# Designing a minibinder against an Actinomycetes transcriptional regulator

How can a small protein grip a surface where aromatic rings sit among arginines and small polar side chains? Rings call for nonpolar cover, while polar groups need new partners when they lose contact with water. That is the problem posed by this target, a transcriptional regulator from Actinomycetes, possibly a single domain of it.

Target sequence: MTEQRIRFRDLKHYETVEDLDELTGPAHGTVTLPVSVFWSGVTRTFDLDNPSHRAQVYSSVLTNGYGPQMREFVNRDRFIEDWSRLRLDQRIVDLWTSRHPVLAGIEREW

Starting binder, 90 residues: SRKIRRLKRVYKRVFKDYLKKKNIKISLDDLMEEVDEILGPGLNAEEYANYFHNYIASFILAYSPKKDPQELYEKYEKEILEILASDDDD

Structure prediction before any mutation:
């Protein structure tokens, strides 16, 4: 076995949805994320009309959730609107842009 | 920012204690650096606290999946909230 330094992100299993139209989560209002996808104790209740809160929700669901959570908590149009500024592991970015051409066409802020 | 520096010290102490208690042999400094790379610039203290904790716990669980990440936070929640509520610059 080659003794290469494994990055922590390489230990994660990430998935996406087959079609962005599956993302039927709320576009507005408050949501409370379950401990299965959001592990900070500061707050787990977010206002989707606040762009910062919304970005935190989508980043956490894509990082820690799977298909069911993505379909429940992510809204397609809001997610596309936010995509450029989501704080995401590059492996998530690569996975989602490889499967969803509309995302591949969006220039990310970092 | 001053709040973020204070938060990092608390989180470093919290996660170091957790890793030691659970006998998890990883470099916390490397983990924190990797998470900061993902997060990027421009976060205020509340955003930083949520993202940082969430990513650190996520990666610890990927490394040692038998652990409950909620345990990592509850012990130090009061100290985190006091920093966030302070008048320090964000």
């Amino acid at each position: 076995m080659t003794e290469q330094r494994i990055r922590f992100r390489d230990l994660k299993h990430y998935e996406t949805v087959e079609d962005l139209d599956e993302l039927t989560g709320p576009a507005h209002g408050t949501v409370t994320l379950p401990v299965s996808v959001f592990w900070s104790g500061v707050t787990r209740t977010f206002d989707l009309d606040n762009p910062s809160h919304r970005a935190q929700v989508y980043s956490s669901v894509l990082t820690n959730g799977y298909g069911p959570q993505m379909r429940e908590f992510v809204n397609r149009d809001r997610f596309i609107e936010d995509w450029s500024r989501l704080r995401l592991d590059q492996r998530i970015v690569d996975l989602w842009t490889s499967r969803h051409p509309v995302l591949a066409g969006i220039e990310r802020e970092w | 920012s001053r709040k973020i520096r204070r938060l990092k010290r608390v989180y470093k102490r919290v996660f170091k204690d957790y890793l030691k208690k659970k006998n998890i042999k990883i470099s916390l400094d490397d983990l924190m650096e990797e998470v900061d790379e993902i997060l990027g610039p421009g976060l205020n203290a509340e955003e930083y606290a949520n993202y940082f904790h969430n990513y650190i716990a996520s990666f610890i669980l990927a490394y040692s999946p038998k652990k409950d990440p909620q345990e990592l936070y509850e012990k130090y929640e009061k100290e985190i909230l006091e920093i966030l509520a302070s008048d320090d610059d964000d």

All structures and outcomes here come from computed predictions, and none is measured. Each variant is made from the running best and compared with it. Residues belong to the binder unless marked as the target's.

## 1. P41Y and Y73F

Q: Up, down, or flat: predicted binding after P41Y and Y73F?

A: Far down. Loop position 41 hydrogen-bonds to target R87 through its backbone with either residue. In helix 4, Y73 rests against target G41 and V42, whereas F73 finds no stable partner. Y55 also loses target T63. The missing hydroxyl or the loss of proline's rigidity could be responsible, but the pair cannot be separated. The starting design remains the running best.

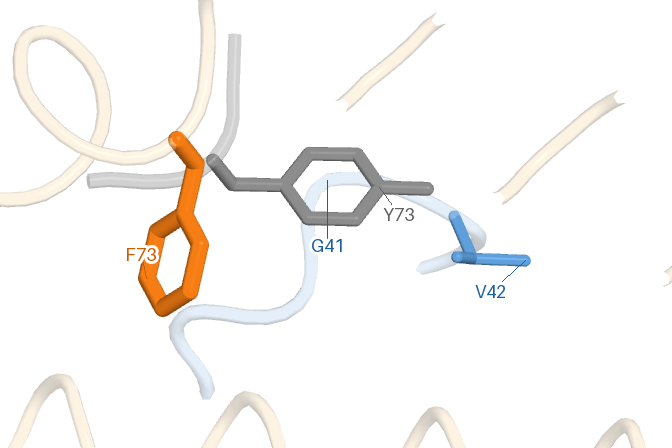
Y73F near target G41 and V42, with the old side chain gray, the new one orange and target residues blue. The close-ups each come from a single predicted structure, whose polar contacts are dashed; only those that persist from model to model count as bonds in the text.

## 2. K67F

Q: Does K67F hurt the binder's predicted binding?

A: No, it helps. Neither lysine nor phenylalanine at this loop position holds a steady contact with the target, so direct contacts do not explain the gain. Elsewhere, E46 meets target V42, and N50 trades a hydrogen bond to target S40 for one to the backbone of target V42. The effect may be indirect. K67F is carried forward.

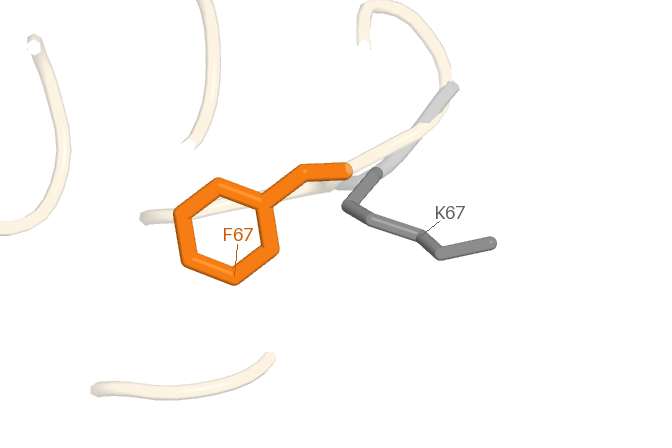
K67F, with no target residue close enough to draw.

## 3. P69E

Q: Could P69E weaken the modelled interaction with the target?

A: Yes, it likely weakens it. Both residues lie against target W39 from helix 4, but N50 loses its hold on target G41 and the backbone of target V42. Proline's rigid, nonpolar ring plausibly suits a tryptophan neighbor better than a flexible, charged chain does. P69 stays.

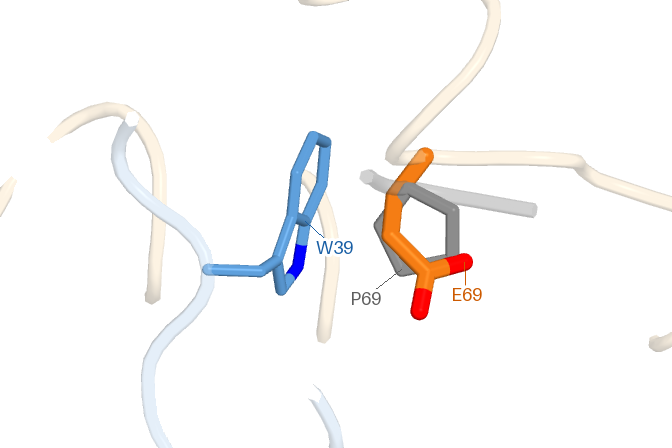
P69E beside target W39.

## 4. Y51V and H53E

Q: Should the variant with Y51V and H53E be considered a predicted downgrade from the running best?

A: Yes, a large downgrade. Both edits are in helix 3. Y51 lies against target Q56 and R87, while the shorter valine reaches only the glutamine. At 53, glutamate gains hydrogen bonds to target S40 and the backbone of target G41, but gives up histidine's contact with target W39. The new bonds apparently cannot repay the lost ring packing, though neither edit is isolated here. Both are dropped.

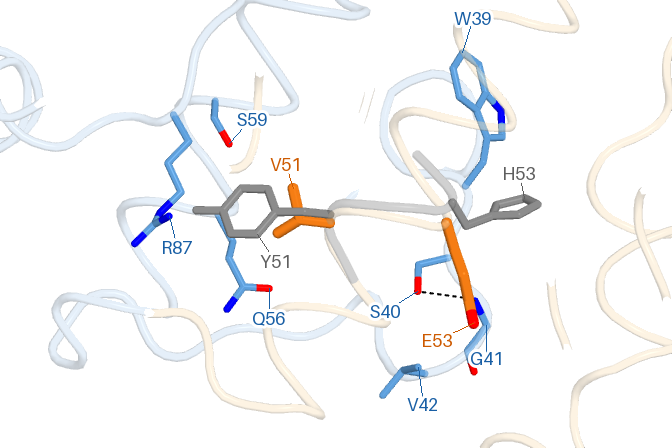
H53E and Y51V among target W39, S40, G41, Q56 and R87.

## 5. Y51D and S58P

Q: Is computed binding up, down, or flat after Y51D and S58P?

A: Down, by a wide margin. The binder can no longer be placed reliably on the target, so its new contacts are unknown. Beforehand, Y51 touches target Q56 and R87, while S58 hydrogen-bonds to target K12 and N64 and touches target W39. Proline may disrupt helix 3, and aspartate replaces a broad ring with a small charged group. Either could account for the result, and neither is kept.

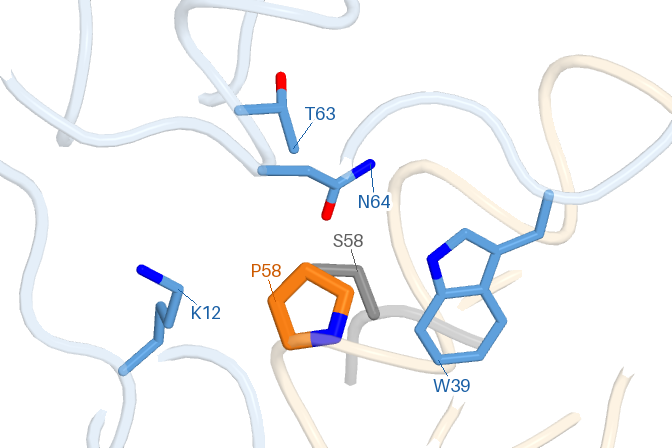
S58P with target K12, W39, T63 and N64.

## 6. Y51T

Q: Is Y51T expected to hurt binding?

A: Yes, it is predicted to hurt binding badly. Like valine, threonine keeps target Q56 and loses target R87. N54 also loses its hydrogen bond to target S60. This lone edit shows that position 51 matters in itself, probably because a short, branched side chain lacks tyrosine's reach and is less comfortable in a helix. Y51 stays.

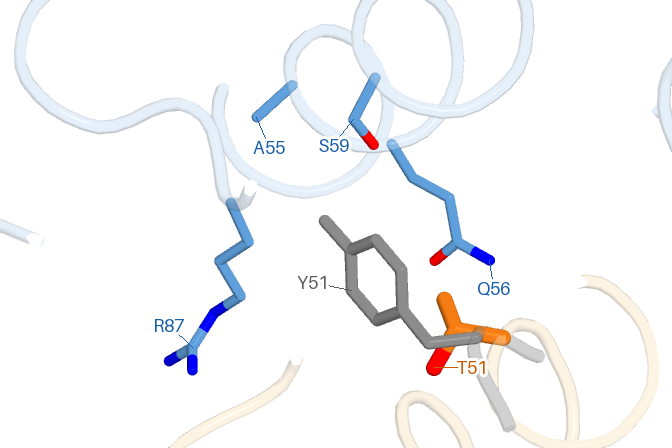
Y51T facing target A55, Q56, S59 and R87.

## 7. D36E and H53F

Q: Could D36E and H53F weaken the predicted interaction?

A: Unlikely; they are expected to strengthen it. Position 36 in helix 2 has no lasting target contact with either residue. F53 covers target W39 and S40, as histidine does. N50 and N54 gain hydrogen bonds to target S40, and Q70 reaches target V35, although E46 and N50 let go of target V42. A less polar ring may suit the tryptophan better, but glutamate could also help by stabilizing its helix. Both edits join the running best.

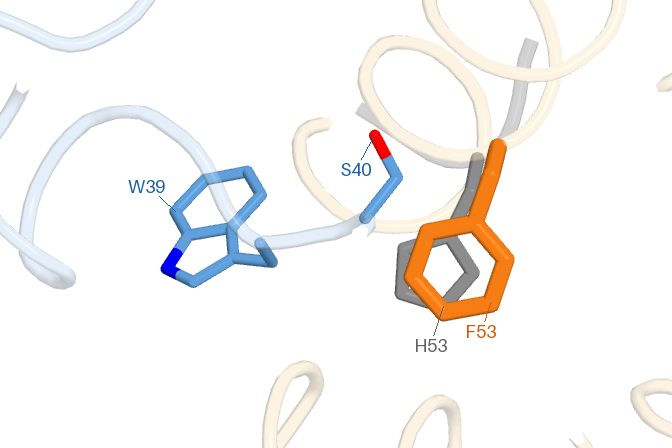
H53F against target W39 and S40.

## 8. E47Y

Q: We would like to know whether E47Y is a predicted downgrade from the running best.

A: Yes, a steep one. In helix 3, E47 hydrogen-bonds to target S52. Tyrosine gives up that bond and leans on target Q56, which loses its hydrogen bond with binder N50. The bulky ring seems to disturb a polar network that glutamate fits. E47 stays.

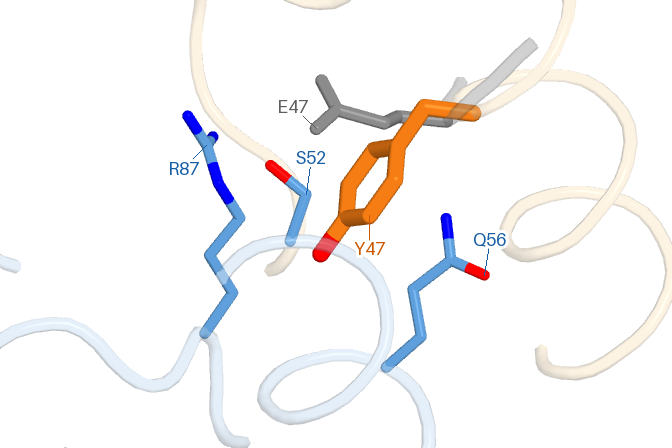
E47Y with target S52, Q56 and R87.

## 9. L39F

Q: Up, down, or flat: modelled binding after L39F?

A: Down. This helix 2 position keeps its backbone hydrogen bond to target R87, and phenylalanine adds packing against that arginine. E46 also regains target V42. These contacts do not explain the decline, a reminder that added contact need not improve a design. L39 stays.

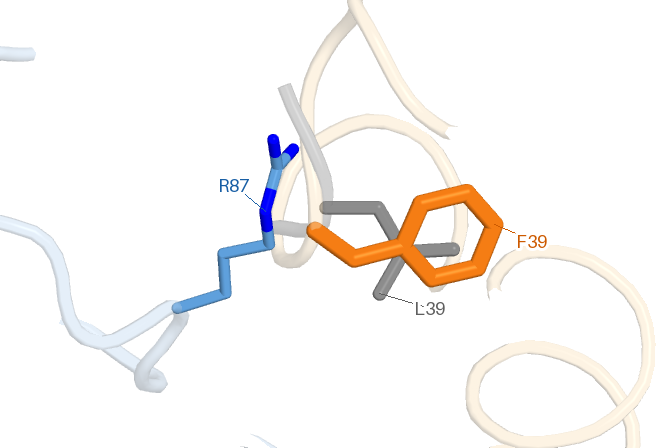
L39F next to target R87.

## 10. E33D and Y51F

Q: Do E33D and Y51F hurt predicted binding?

A: Yes, they hurt it. In helix 2, the shorter aspartate loses E33's salt bridge to target R5, and D30 loses its bridge to the same arginine. F51 still lies against target Q56 and R87 and adds target S59, but lacks the hydroxyl for bonding to the backbone of target Q56. Keeping the ring may explain why the setback is milder than with threonine. Each edit's share is unknown, and both are dropped.

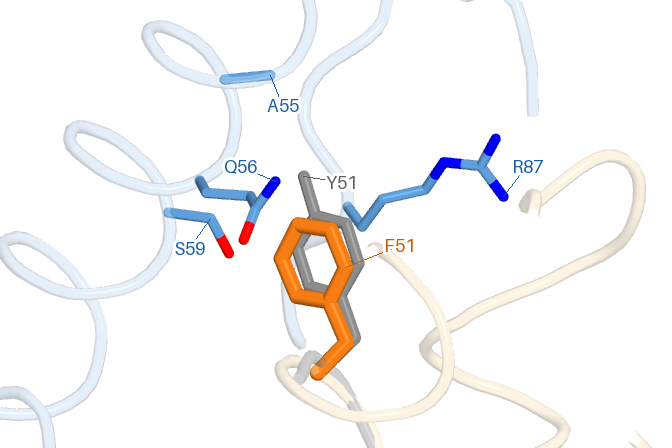
Y51F amid target A55, Q56, S59 and R87.

## 11. P65K

Q: Could P65K weaken the computed interaction with the target?

A: Yes, it likely does. This loop position makes no steady target contact before or after, and N54's hydrogen bond to target S40 merely shifts to that residue's backbone. The contacts offer little explanation; proline may help hold the loop in a useful shape. P65 stays.

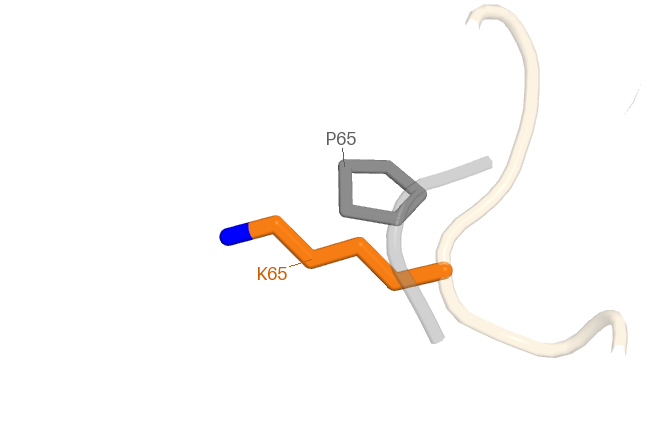
P65K, with no target residue near enough to show.

## 12. F59L

Q: Should F59L be considered a downgrade in predicted binding?

A: No, essentially a lateral move. From helix 3, F59 touches target F8, R9 and K12. Leucine keeps only target F8, while Y55 gains a hydrogen bond to the backbone of target S59. Nonpolar cover for target F8 may be what matters most here. With no clear gain, the running best keeps F59.

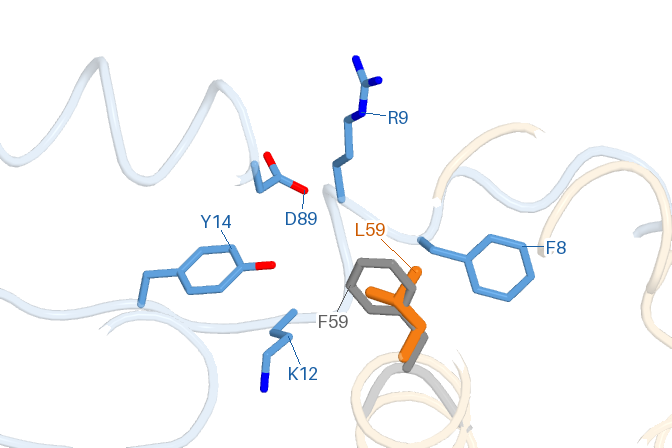
F59L near target F8, R9 and K12.

## 13. E47D

Q: Is predicted binding up, down, or flat after E47D?

A: Down. Aspartate keeps the hydrogen bond to target S52 and adds another to target Q56. However, N50 loses its bond to target S40, and E34 its packing against target R9. The shorter acid may pull its surroundings slightly out of place. Together with E47Y, this suggests that both length and polarity count, and E47 stays.

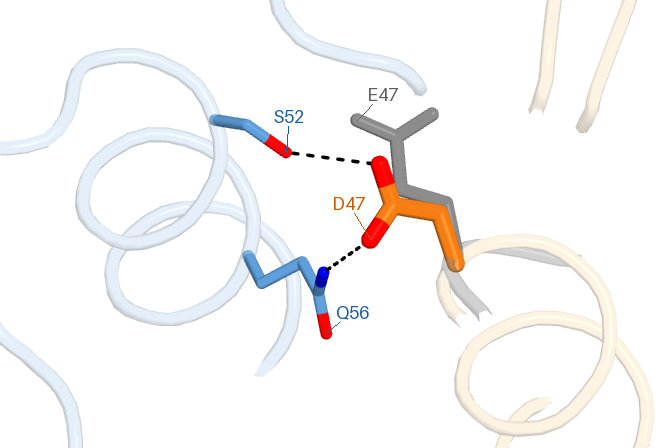
E47D beside target S52 and Q56.

## 14. Y51E

Q: Does Y51E hurt modelled binding?

A: Yes, it hurts it. Glutamate stays against target Q56 and hydrogen-bonds to target S59, but loses target R87 and the bond to the backbone of target Q56. Its length and new polar partner may soften the loss relative to threonine, although the running best differs between those comparisons. Y51 stays.

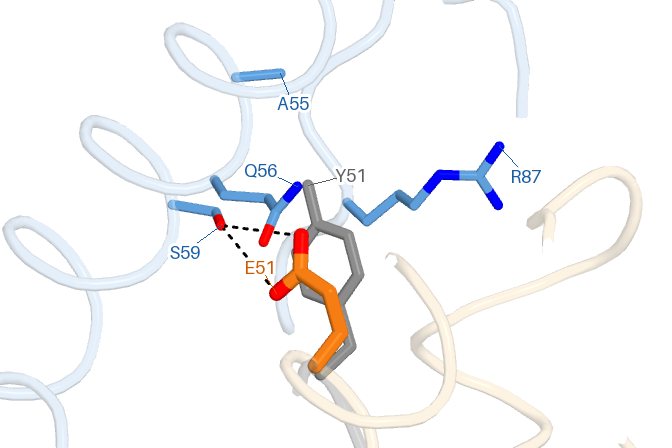
Y51E with target A55, Q56, S59 and R87.

## 15. S27N

Q: Could S27N weaken the predicted interaction with the target?

A: Unlikely; it is expected to strengthen it. Serine and asparagine alike only graze target F8 from this loop. Farther away, E46 and N50 gain contact with target V42 and N50 hydrogen-bonds to target T43, while N54 loses a bond to target S40. Local contacts do not explain the gain, which may reflect a small shift in how the binder sits. S27N is carried forward.

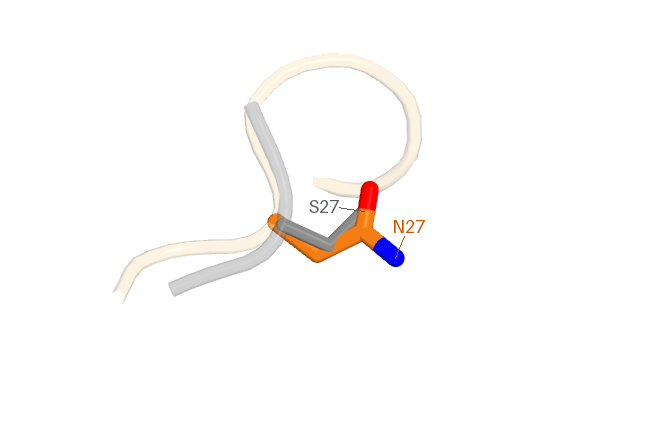
S27N, with no target residue close enough to appear.

## 16. F53H and L84I

Q: We would like to know whether F53H with L84I is a predicted downgrade from the running best.

A: Yes, a downgrade. Histidine keeps target S40 but loses target W39, and N54 also stops packing against that tryptophan. In helix 4, leucine and isoleucine both touch target V42. The result agrees with variant 7 in suggesting a preference for phenylalanine at 53, though a second edit accompanies it each time. Neither edit is kept.

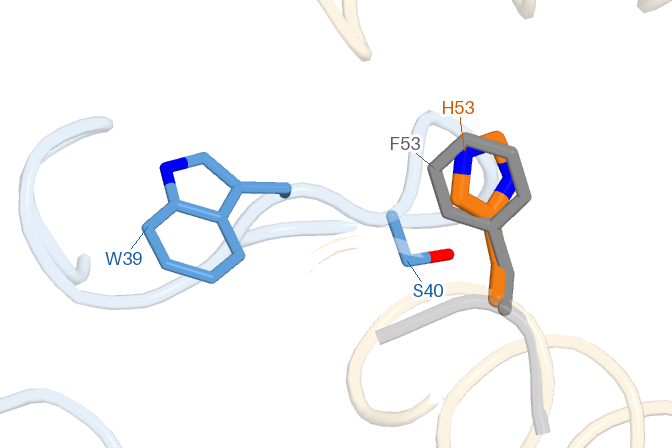
F53H alongside target W39 and S40.

## The resulting design

The overall best is variant 15, which carries S27N, D36E, H53F and K67F. It is predicted to bind far better than the starting design, and its interface is modelled with confidence.

Final sequence: SRKIRRLKRVYKRVFKDYLKKKNIKINLDDLMEEVEEILGPGLNAEEYANYFFNYIASFILAYSPKFDPQELYEKYEKEILEILASDDDD

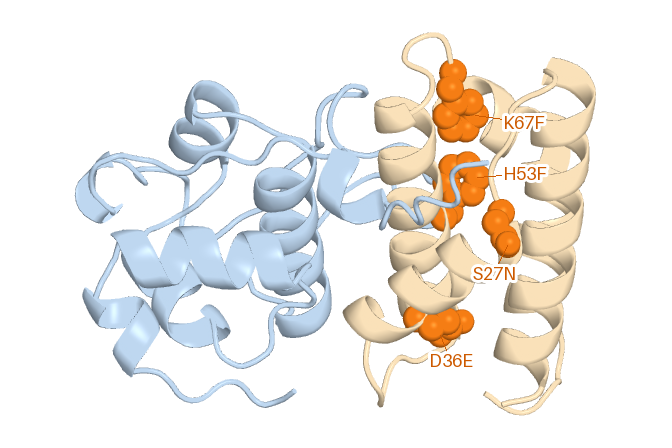
The whole final complex, with the target pale blue, the binder pale orange and side chains that differ from the start as orange spheres.

## What this target wants from a binder

In the predictions, helix 3 carries much of the interface. They favor tyrosine at 51, spanning target Q56 and R87, and glutamate at 47, reaching target S52. Target W39 is surrounded by nonpolar groups from F53, A57, L61 and P69, though the preference for F53 rests on paired edits. N50, N54, Y55 and S58 supply hydrogen bonds, but none is tested alone.

Target F8 receives nonpolar cover from I26, L31 and position 59, where phenylalanine and leucine fare about equally. Acidic side chains meet the arginines: D30 pairs with target R5, E34 and E37 with target R9, and E77 with target R44. Y73 and L84 cover target V42.

The predictions disfavor short, branched residues or an acid at 51, a bulky ring or shorter acid at 47, phenylalanine at binder position 39, and the charged replacements tried for P65 and P69. They favor N27 and F67, so loop positions with little or no target contact deserve attention too.